The target was an endonuclease, or one domain of it, with the sequence: MPSKPRRARGAAAKPAAGKIVRKAVQKLDKPIVRVTGPDHSLPTKVIQVQRRDFHATSQFRRKMAALKKLSDEGKLYKATNPVERDKNLTDGYKERIRQKIWDKYWPHDKDLANRLSERLSSYHPDHVWELQLGGPDTVDNLKLLHGRTNTDIGSQIWGQIQTLPDGTPIRIEVVD

The starting design was a 64-residue minibinder: MTDKEIIKMYIQAFEKGGISYDELAAMESVLLKMIAETTDPEIRAAAEMLAEEVLSFQSDKDQQ

The predicted pose of the binder on its target:
Amino acid sequence: MPSKPRRARGAAAKPAAGKIVRKAVQKLDKPIVRVTGPDHSLPTKVIQVQRRDFHATSQFRRKMAALKKLSDEGKLYKATNPVERDKNLTDGYKERIRQKIWDKYWPHDKDLANRLSERLSSYHPDHVWELQLGGPDTVDNLKLLHGRTNTDIGSQIWGQIQTLPDGTPIRIEVVD
Amino acid sequence: MTDKEIIKMYIQAFEKGGISYDELAAMESVLLKMIAETTDPEIRAAAEMLAEEVLSFQSDKDQQ
């Protein structure tokens, strides 16, 4: 399961109905114009992200602390939809971690290597700075995150920003 | 420092961010010893989760 709210958010690749996006893209044979940062002429939207019982608590807190720091720095905004993402980055990220587990631990503790490798199936490569909030699609913006936690955080965010104008500045309040 | 206190400190370090590559290596060494020696299954599970986070954060720096 990708860390992006693709499926949980009702398929982020489908937000705002494809017809609307296609009409905007095709208006004058121009490519999609993407915002590259917050548009401070727009009112700031405050969103809330709530910890739920099924979240992995420490990973929820780690993820949200990183987003709160970006929020406090004024970096979060509603990104242009659809977001651009390279599936090879996320797939390659997880595979490199599997290889590291094999290389570092299997020679000395096969049981540990197996337990860590099994744990990967429940984790997602997660864009710490969410793509839908302007985050870069780069390896240095990826971390492992518990899959159900990741999907739910993404869905909570999308549900609160999907109708906002592109570039709307976003601030996050964490409800823990 | 007890194992629980170390785990809490490492969780807080990941929340704060900015952990250097050398710090990640030191954390990994401590976590591996903790995993090998602990008799507490909750400590072992938490330490293993943190060991996997160390690998995750190290992967940013090993961009190949």

The site was largely helical and rich in positive charge. Target residues R61, R62, K100, K104, R115, R119 and K143 lay alongside hydrophobic and aromatic ones, including I101, Y105, L116 and Y123. The binder met this surface mainly through its third helix, with support from the first two. All structures and outcomes described here were predicted by computation, and none was measured. Each step was made on, and compared with, the best design so far, termed the template.

## Step 1: F57->Y

Binder residue F57, in helix 3, rested against target R62 and K143. With tyrosine in its place, the predicted binding outlook was far poorer, and the starting design remained the template. The variant could not be placed reliably on the target, so a poor fit of the added hydroxyl was only a possible explanation.

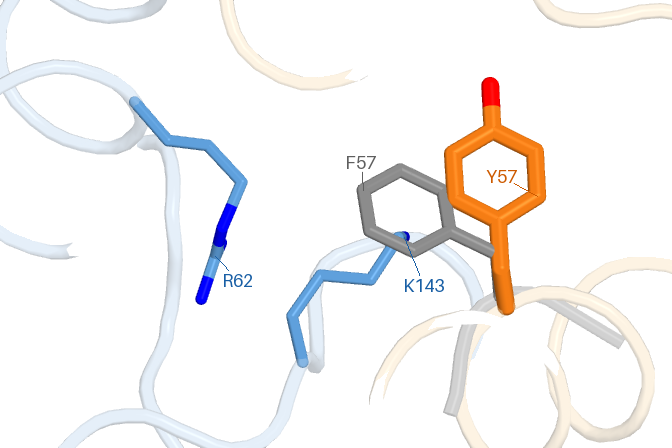
F57->Y laid onto the template's pose near target R62 and K143, with the old side chain gray, the new one orange and target residues blue. These views use one predicted model apiece and draw its polar contacts as dashes; some don't hold up in repeat predictions, and the text doesn't count them.

## Step 2: E52->Q

E52 of helix 3 touched target L116 and formed a salt bridge with R119. Carrying glutamine there, the binder was predicted to bind much less readily, and the change was dropped. No dependable pose emerged. Glutamine may have given up the charge pairing while still leaving a polar group beside a hydrophobic residue.

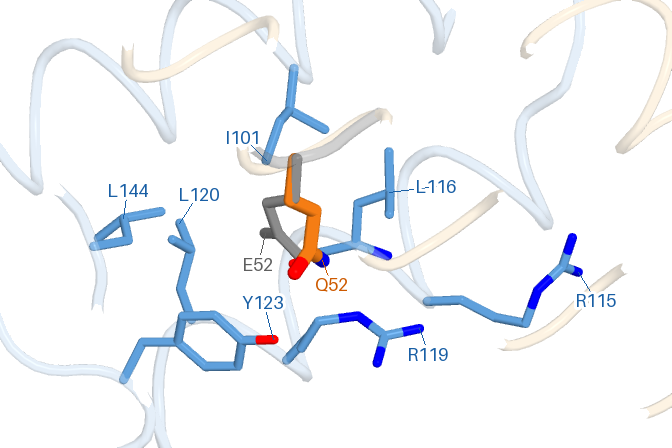
E52->Q overlaid on the template's pose, with target L116, R119, L120 and Y123 among its neighbours.

## Step 3: E53->T

Threonine replaced the binder's E53, which lay against target R62 and paired with its charge. The change was computed to be strongly unfavorable and was not kept. The binding geometry was uncertain, but in this template a short, neutral side chain probably offered nothing to offset the salt bridge.

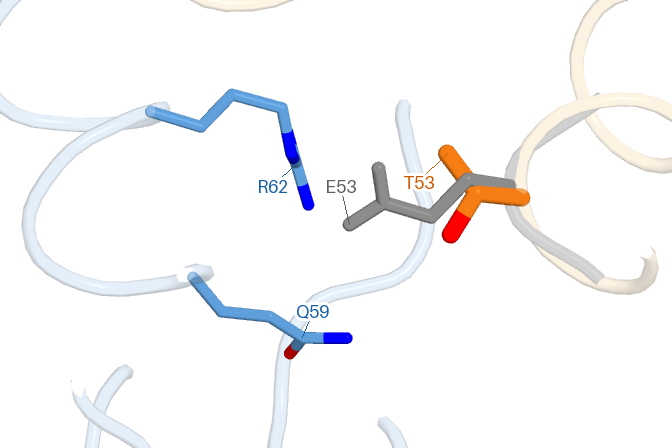
E53->T overlaid on the template's pose beside target Q59 and R62.

## Step 4: E15->A

In helix 1, E15 contacted target R61 and R62. Shortening it to alanine was expected to weaken the complex greatly, so the template stood. Although the new contacts could not be established, a methyl group presumably lacked both the reach and the negative charge that suited two arginines.

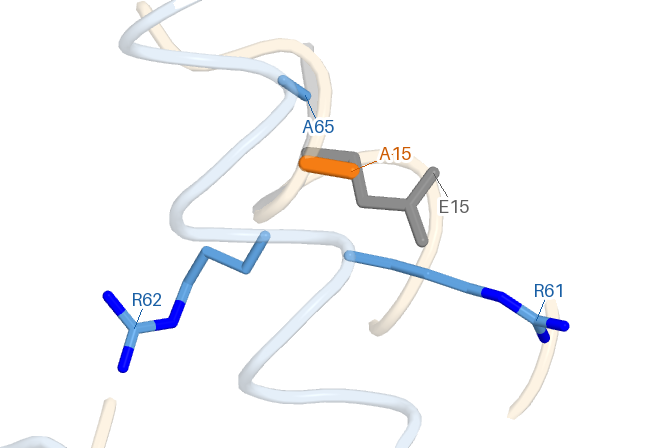
E15->A overlaid on the template's pose beside target R61, R62 and A65.

## Step 5: F57->W and D60->N

Tryptophan replaced the binder's F57, which touched target R62 and K143, and asparagine replaced D60, which formed a salt bridge with the same lysine. The modelled outlook for binding worsened sharply, and neither change was retained. The pose was unresolved. The larger ring, the missing charge or both could have been responsible.

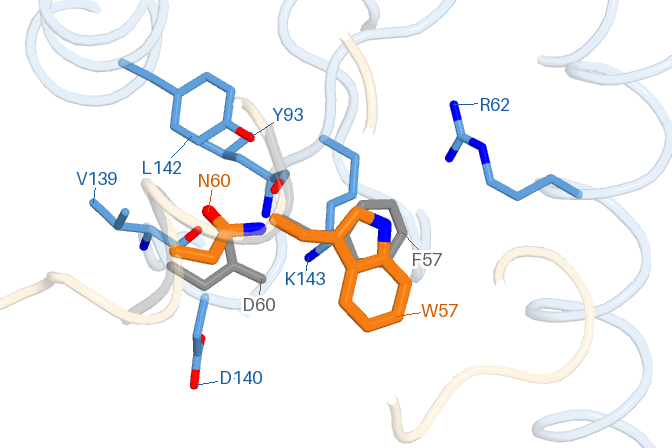
F57->W and D60->N overlaid on the template's pose near target R62, Y93 and K143.

## Step 6: Q63->K

Near the binder's C-terminus, Q63 leaned on target V139. The lysine variant was predicted to engage the target far less readily and was set aside. It had no trustworthy placement, though repulsion between the added positive charge and a basic site was a plausible cause.

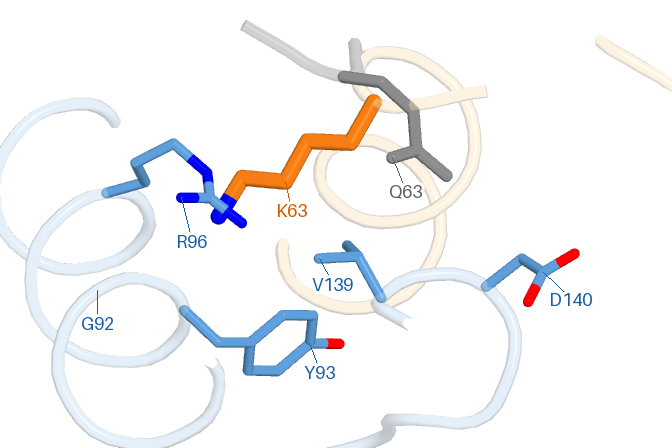
Q63->K overlaid on the template's pose near target Y93, R96 and V139.

## Step 7: F14->N and E28->D

The binder's F14 only grazed target R62, whereas E28, in helix 2, made a salt bridge with target K104 and a hydrogen bond to Y105. Changing them to asparagine and aspartate was highly unfavorable in the prediction, and the template was kept. No clear pose resulted. Aspartate may have been too short for those partners, or losing the ring may have disturbed the binder's own packing.

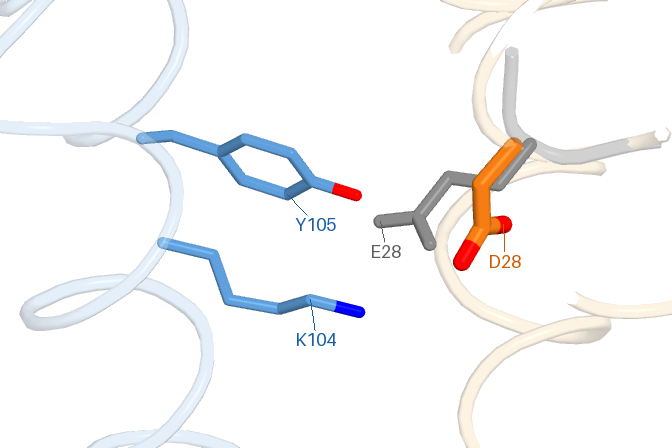
E28->D overlaid on the template's pose beside target K104 and Y105.

## Step 8: I11->N and F14->E

Two hydrophobic residues of helix 1 became polar: I11, which contacted target S58, and F14, at the fringe of target R62. The pair was expected to destabilize the complex severely and was discarded. With no reliable geometry, the effects could not be separated, although asparagine's low helix propensity may have contributed.

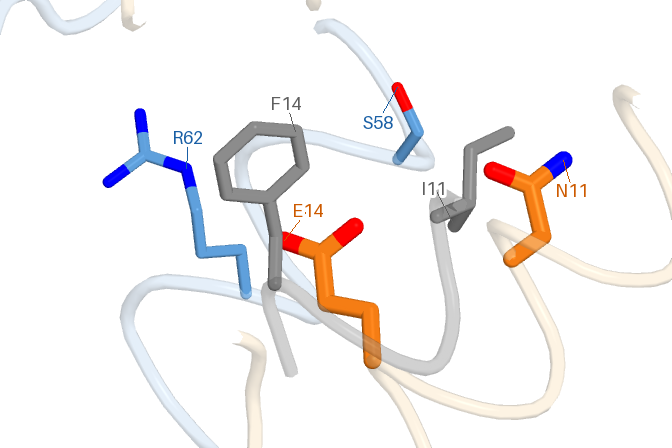
I11->N and F14->E overlaid on the template's pose beside target S58 and R62.

## Step 9: F57->E

Glutamate replaced the binder's F57 ring next to target R62 and K143. The computed binding outlook was much worse, and phenylalanine stayed. The variant's position was undetermined, but the result suggested that a complementary charge could not substitute for a ring lying against these long side chains.

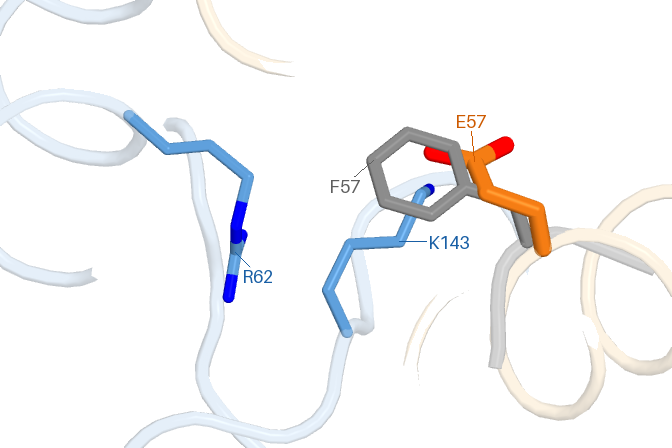
F57->E overlaid on the template's pose beside target R62 and K143.

## Step 10: S56->E and F57->W

The binder's S56 hydrogen-bonded to target Y93 and to the backbone of L144, against which it also sat, while F57 met target R62 and K143. With glutamate and tryptophan at these positions, the binder was modelled as binding far less readily, and both were rejected. No credible pose was obtained; two larger side chains may have crowded the interface.

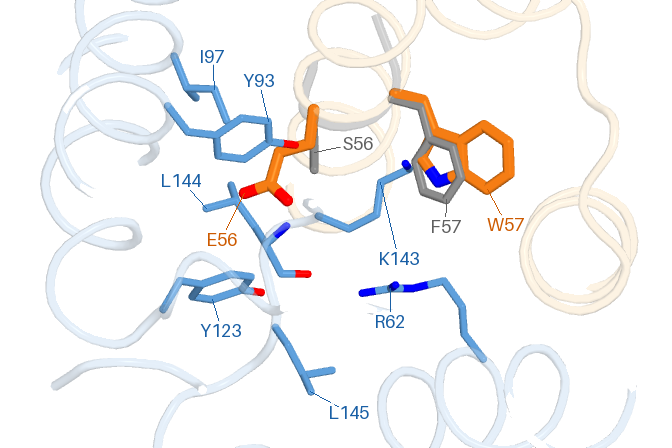
S56->E and F57->W overlaid on the template's pose near target R62, Y93, K143 and L144.

## Step 11: E48->L and F57->Y

In helix 3, E48 touched target L112 and formed salt bridges with R115 and R119. Leucine there, combined with tyrosine for F57 beside target R62 and K143, was predicted to be very unfavorable, leaving the template unchanged. The pose was again uncertain. Leucine could make neither salt bridge, but F57->Y had been very damaging alone, so the cost of E48->L remained unknown.

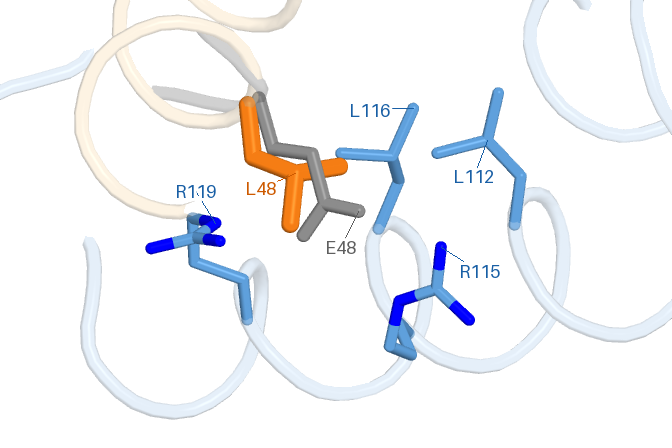
E48->L overlaid on the template's pose beside target L112, R115, L116 and R119.

## Step 12: I11->Q

Glutamine replaced the binder's I11, which lay against target S58. This change was expected to strengthen the complex, and the variant became the template.

Q11 still touched target S58. Elsewhere, binder E48 gained a contact with target L116, and binder L55 lost one with target Y105. These shifts did not clearly explain the gain, though a polar, helix-compatible residue may have suited the serine better.

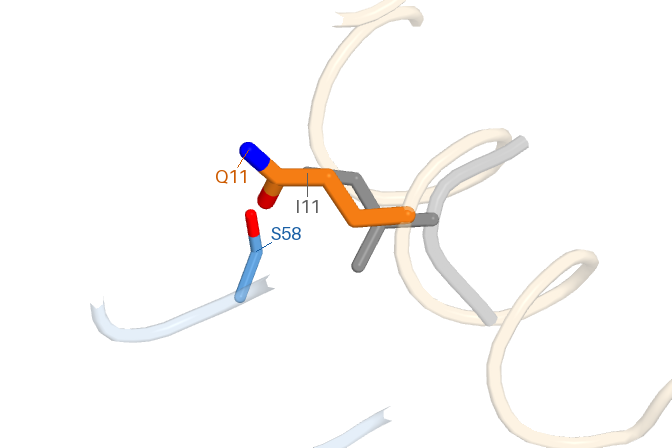
I11->Q beside target S58.

## Step 13: F57->Q

In the new template, F57 still lay on target R62 and K143. Glutamine there gave a far poorer predicted outlook and was not adopted. Its contacts could not be assigned with confidence. Since tyrosine and glutamate had also fared badly, the position appeared to prefer a wholly nonpolar ring.

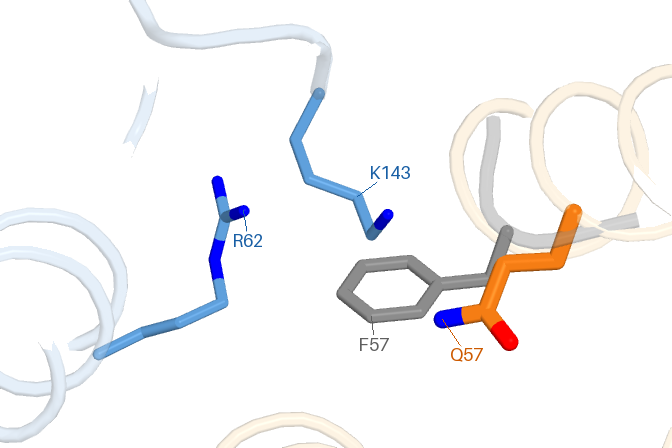
F57->Q beside target R62 and K143.

## Step 14: S56->N

Asparagine replaced the binder's S56, the hydrogen-bonding partner of target Y93 and the L144 backbone. The binder was then computed to associate much less readily, so serine was retained. No convincing arrangement was found, and the bulkier amide may not have fitted so close to the target's main chain.

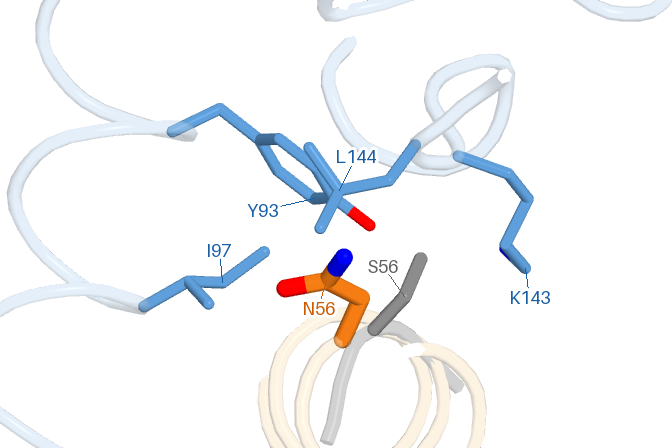
S56->N overlaid on the template's pose beside target Y93, I97, K143 and L144.

## Step 15: E52->V

In this template, the binder's E52 touched target L116 and R119 without its earlier salt bridge. Valine at this position was predicted to be strongly favorable and was carried forward with Q11.

V52 nestled against target L116, L120 and Y123. Binder E15 gained contact with target S58, and the backbone of binder M49 hydrogen-bonded to target Y123. Binder E53 shifted its packing from target R62 to Q59, while binder S56 lost its hydrogen bonds to target Y93. Position 52 thus seemed to face a hydrophobic patch, which would explain why valine helped where glutamine, also neutral but polar, had not.

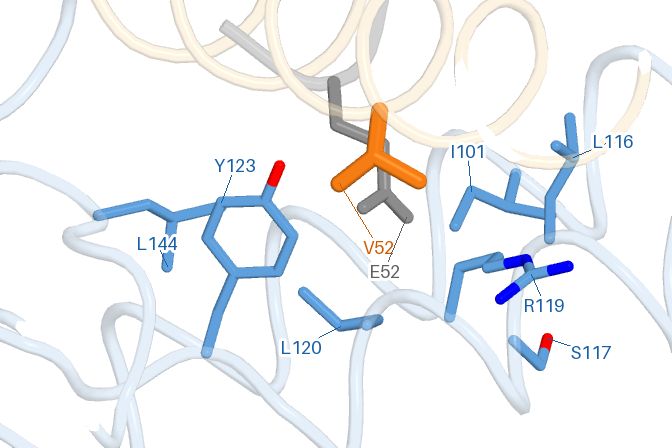
E52->V among target residues including L116, R119, L120 and Y123.

## Step 16: L55->W

L55 of helix 3 at this point contacted target K100, I101 and Y105. Enlarging it to tryptophan was expected to weaken the complex greatly, and leucine was kept.

W55 preserved those contacts, reached target K104 and hydrogen-bonded to Y105. However, binder S56 lost contact with target I97, and binder Q58 lost its hydrogen bond to target K104. The large indole may have made its own contacts at the expense of the surrounding helix's fit.

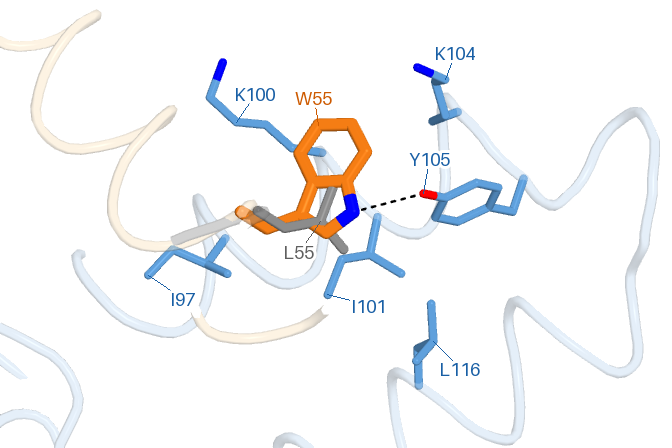
L55->W among target I97, K100, I101, K104, Y105 and L116.

## Step 17: A51->L and E53->T

The binder's A51 touched target L116, while E53 lay against target Q59, hydrogen-bonded to it and formed a salt bridge with R62. Leucine and threonine at these positions were together computed to be favorable, and both entered the template.

L51 spanned target Y105 and L116, whereas T53 merely brushed Q59 and Y123. Binder E28 gained packing against target K104, but binder V52 and L55 lost contact with target L120 and I101, respectively. Because E53->T alone had been very harmful in step 3, added hydrophobic contact from leucine was a plausible source of the gain. The template had changed in between, however, so neither change could be credited separately.

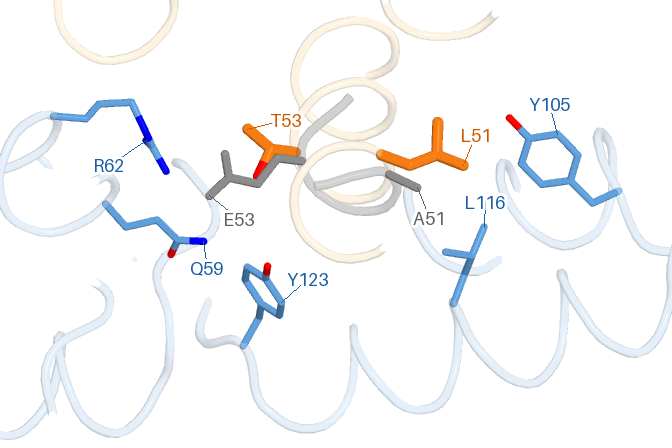
A51->L and E53->T with target Q59, R62, Y105, L116 and Y123.

## The resulting design and the target's preferences

The best design overall combined I11->Q, A51->L, E52->V and E53->T, and was predicted to bind far better than the start, with a confidently modelled interface. Its sequence was: MTDKEIIKMYQQAFEKGGISYDELAAMESVLLKMIAETTDPEIRAAAEMLLVTVLSFQSDKDQQ

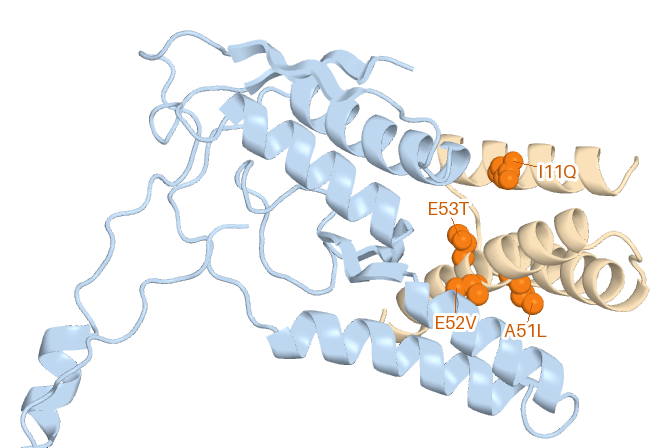
The whole final complex, with the target pale blue, the binder pale orange and side chains that differ from the start as orange spheres.

The predictions favored a third helix with a hydrophobic centre: leucine at 51 against target Y105 and L116, valine at 52 against L116 and Y123, and leucine at 55 against K100 and Y105. Beside these, they favored a small serine at 56 next to target L144, and phenylalanine at 57 on target R62 and K143.

Around that centre, the preferred side chains were polar or acidic. Glutamine at 11 met target S58, and glutamate at 15 met S58 and R61. Binder E28, E48, D60 and D62 paired with target K104, R115 and R119, K143, and K100, respectively, although none of these acids was tested alone.

The predictions argued against extra bulk at 55 or 56, any of the tested replacements for F57, alanine at 15, glutamine at 52 and lysine at 63. Threonine at 53 was accommodated only in a design that also carried Q11, L51 and V52, suggesting that the salt bridge to target R62 could be given up only with support elsewhere in the interface.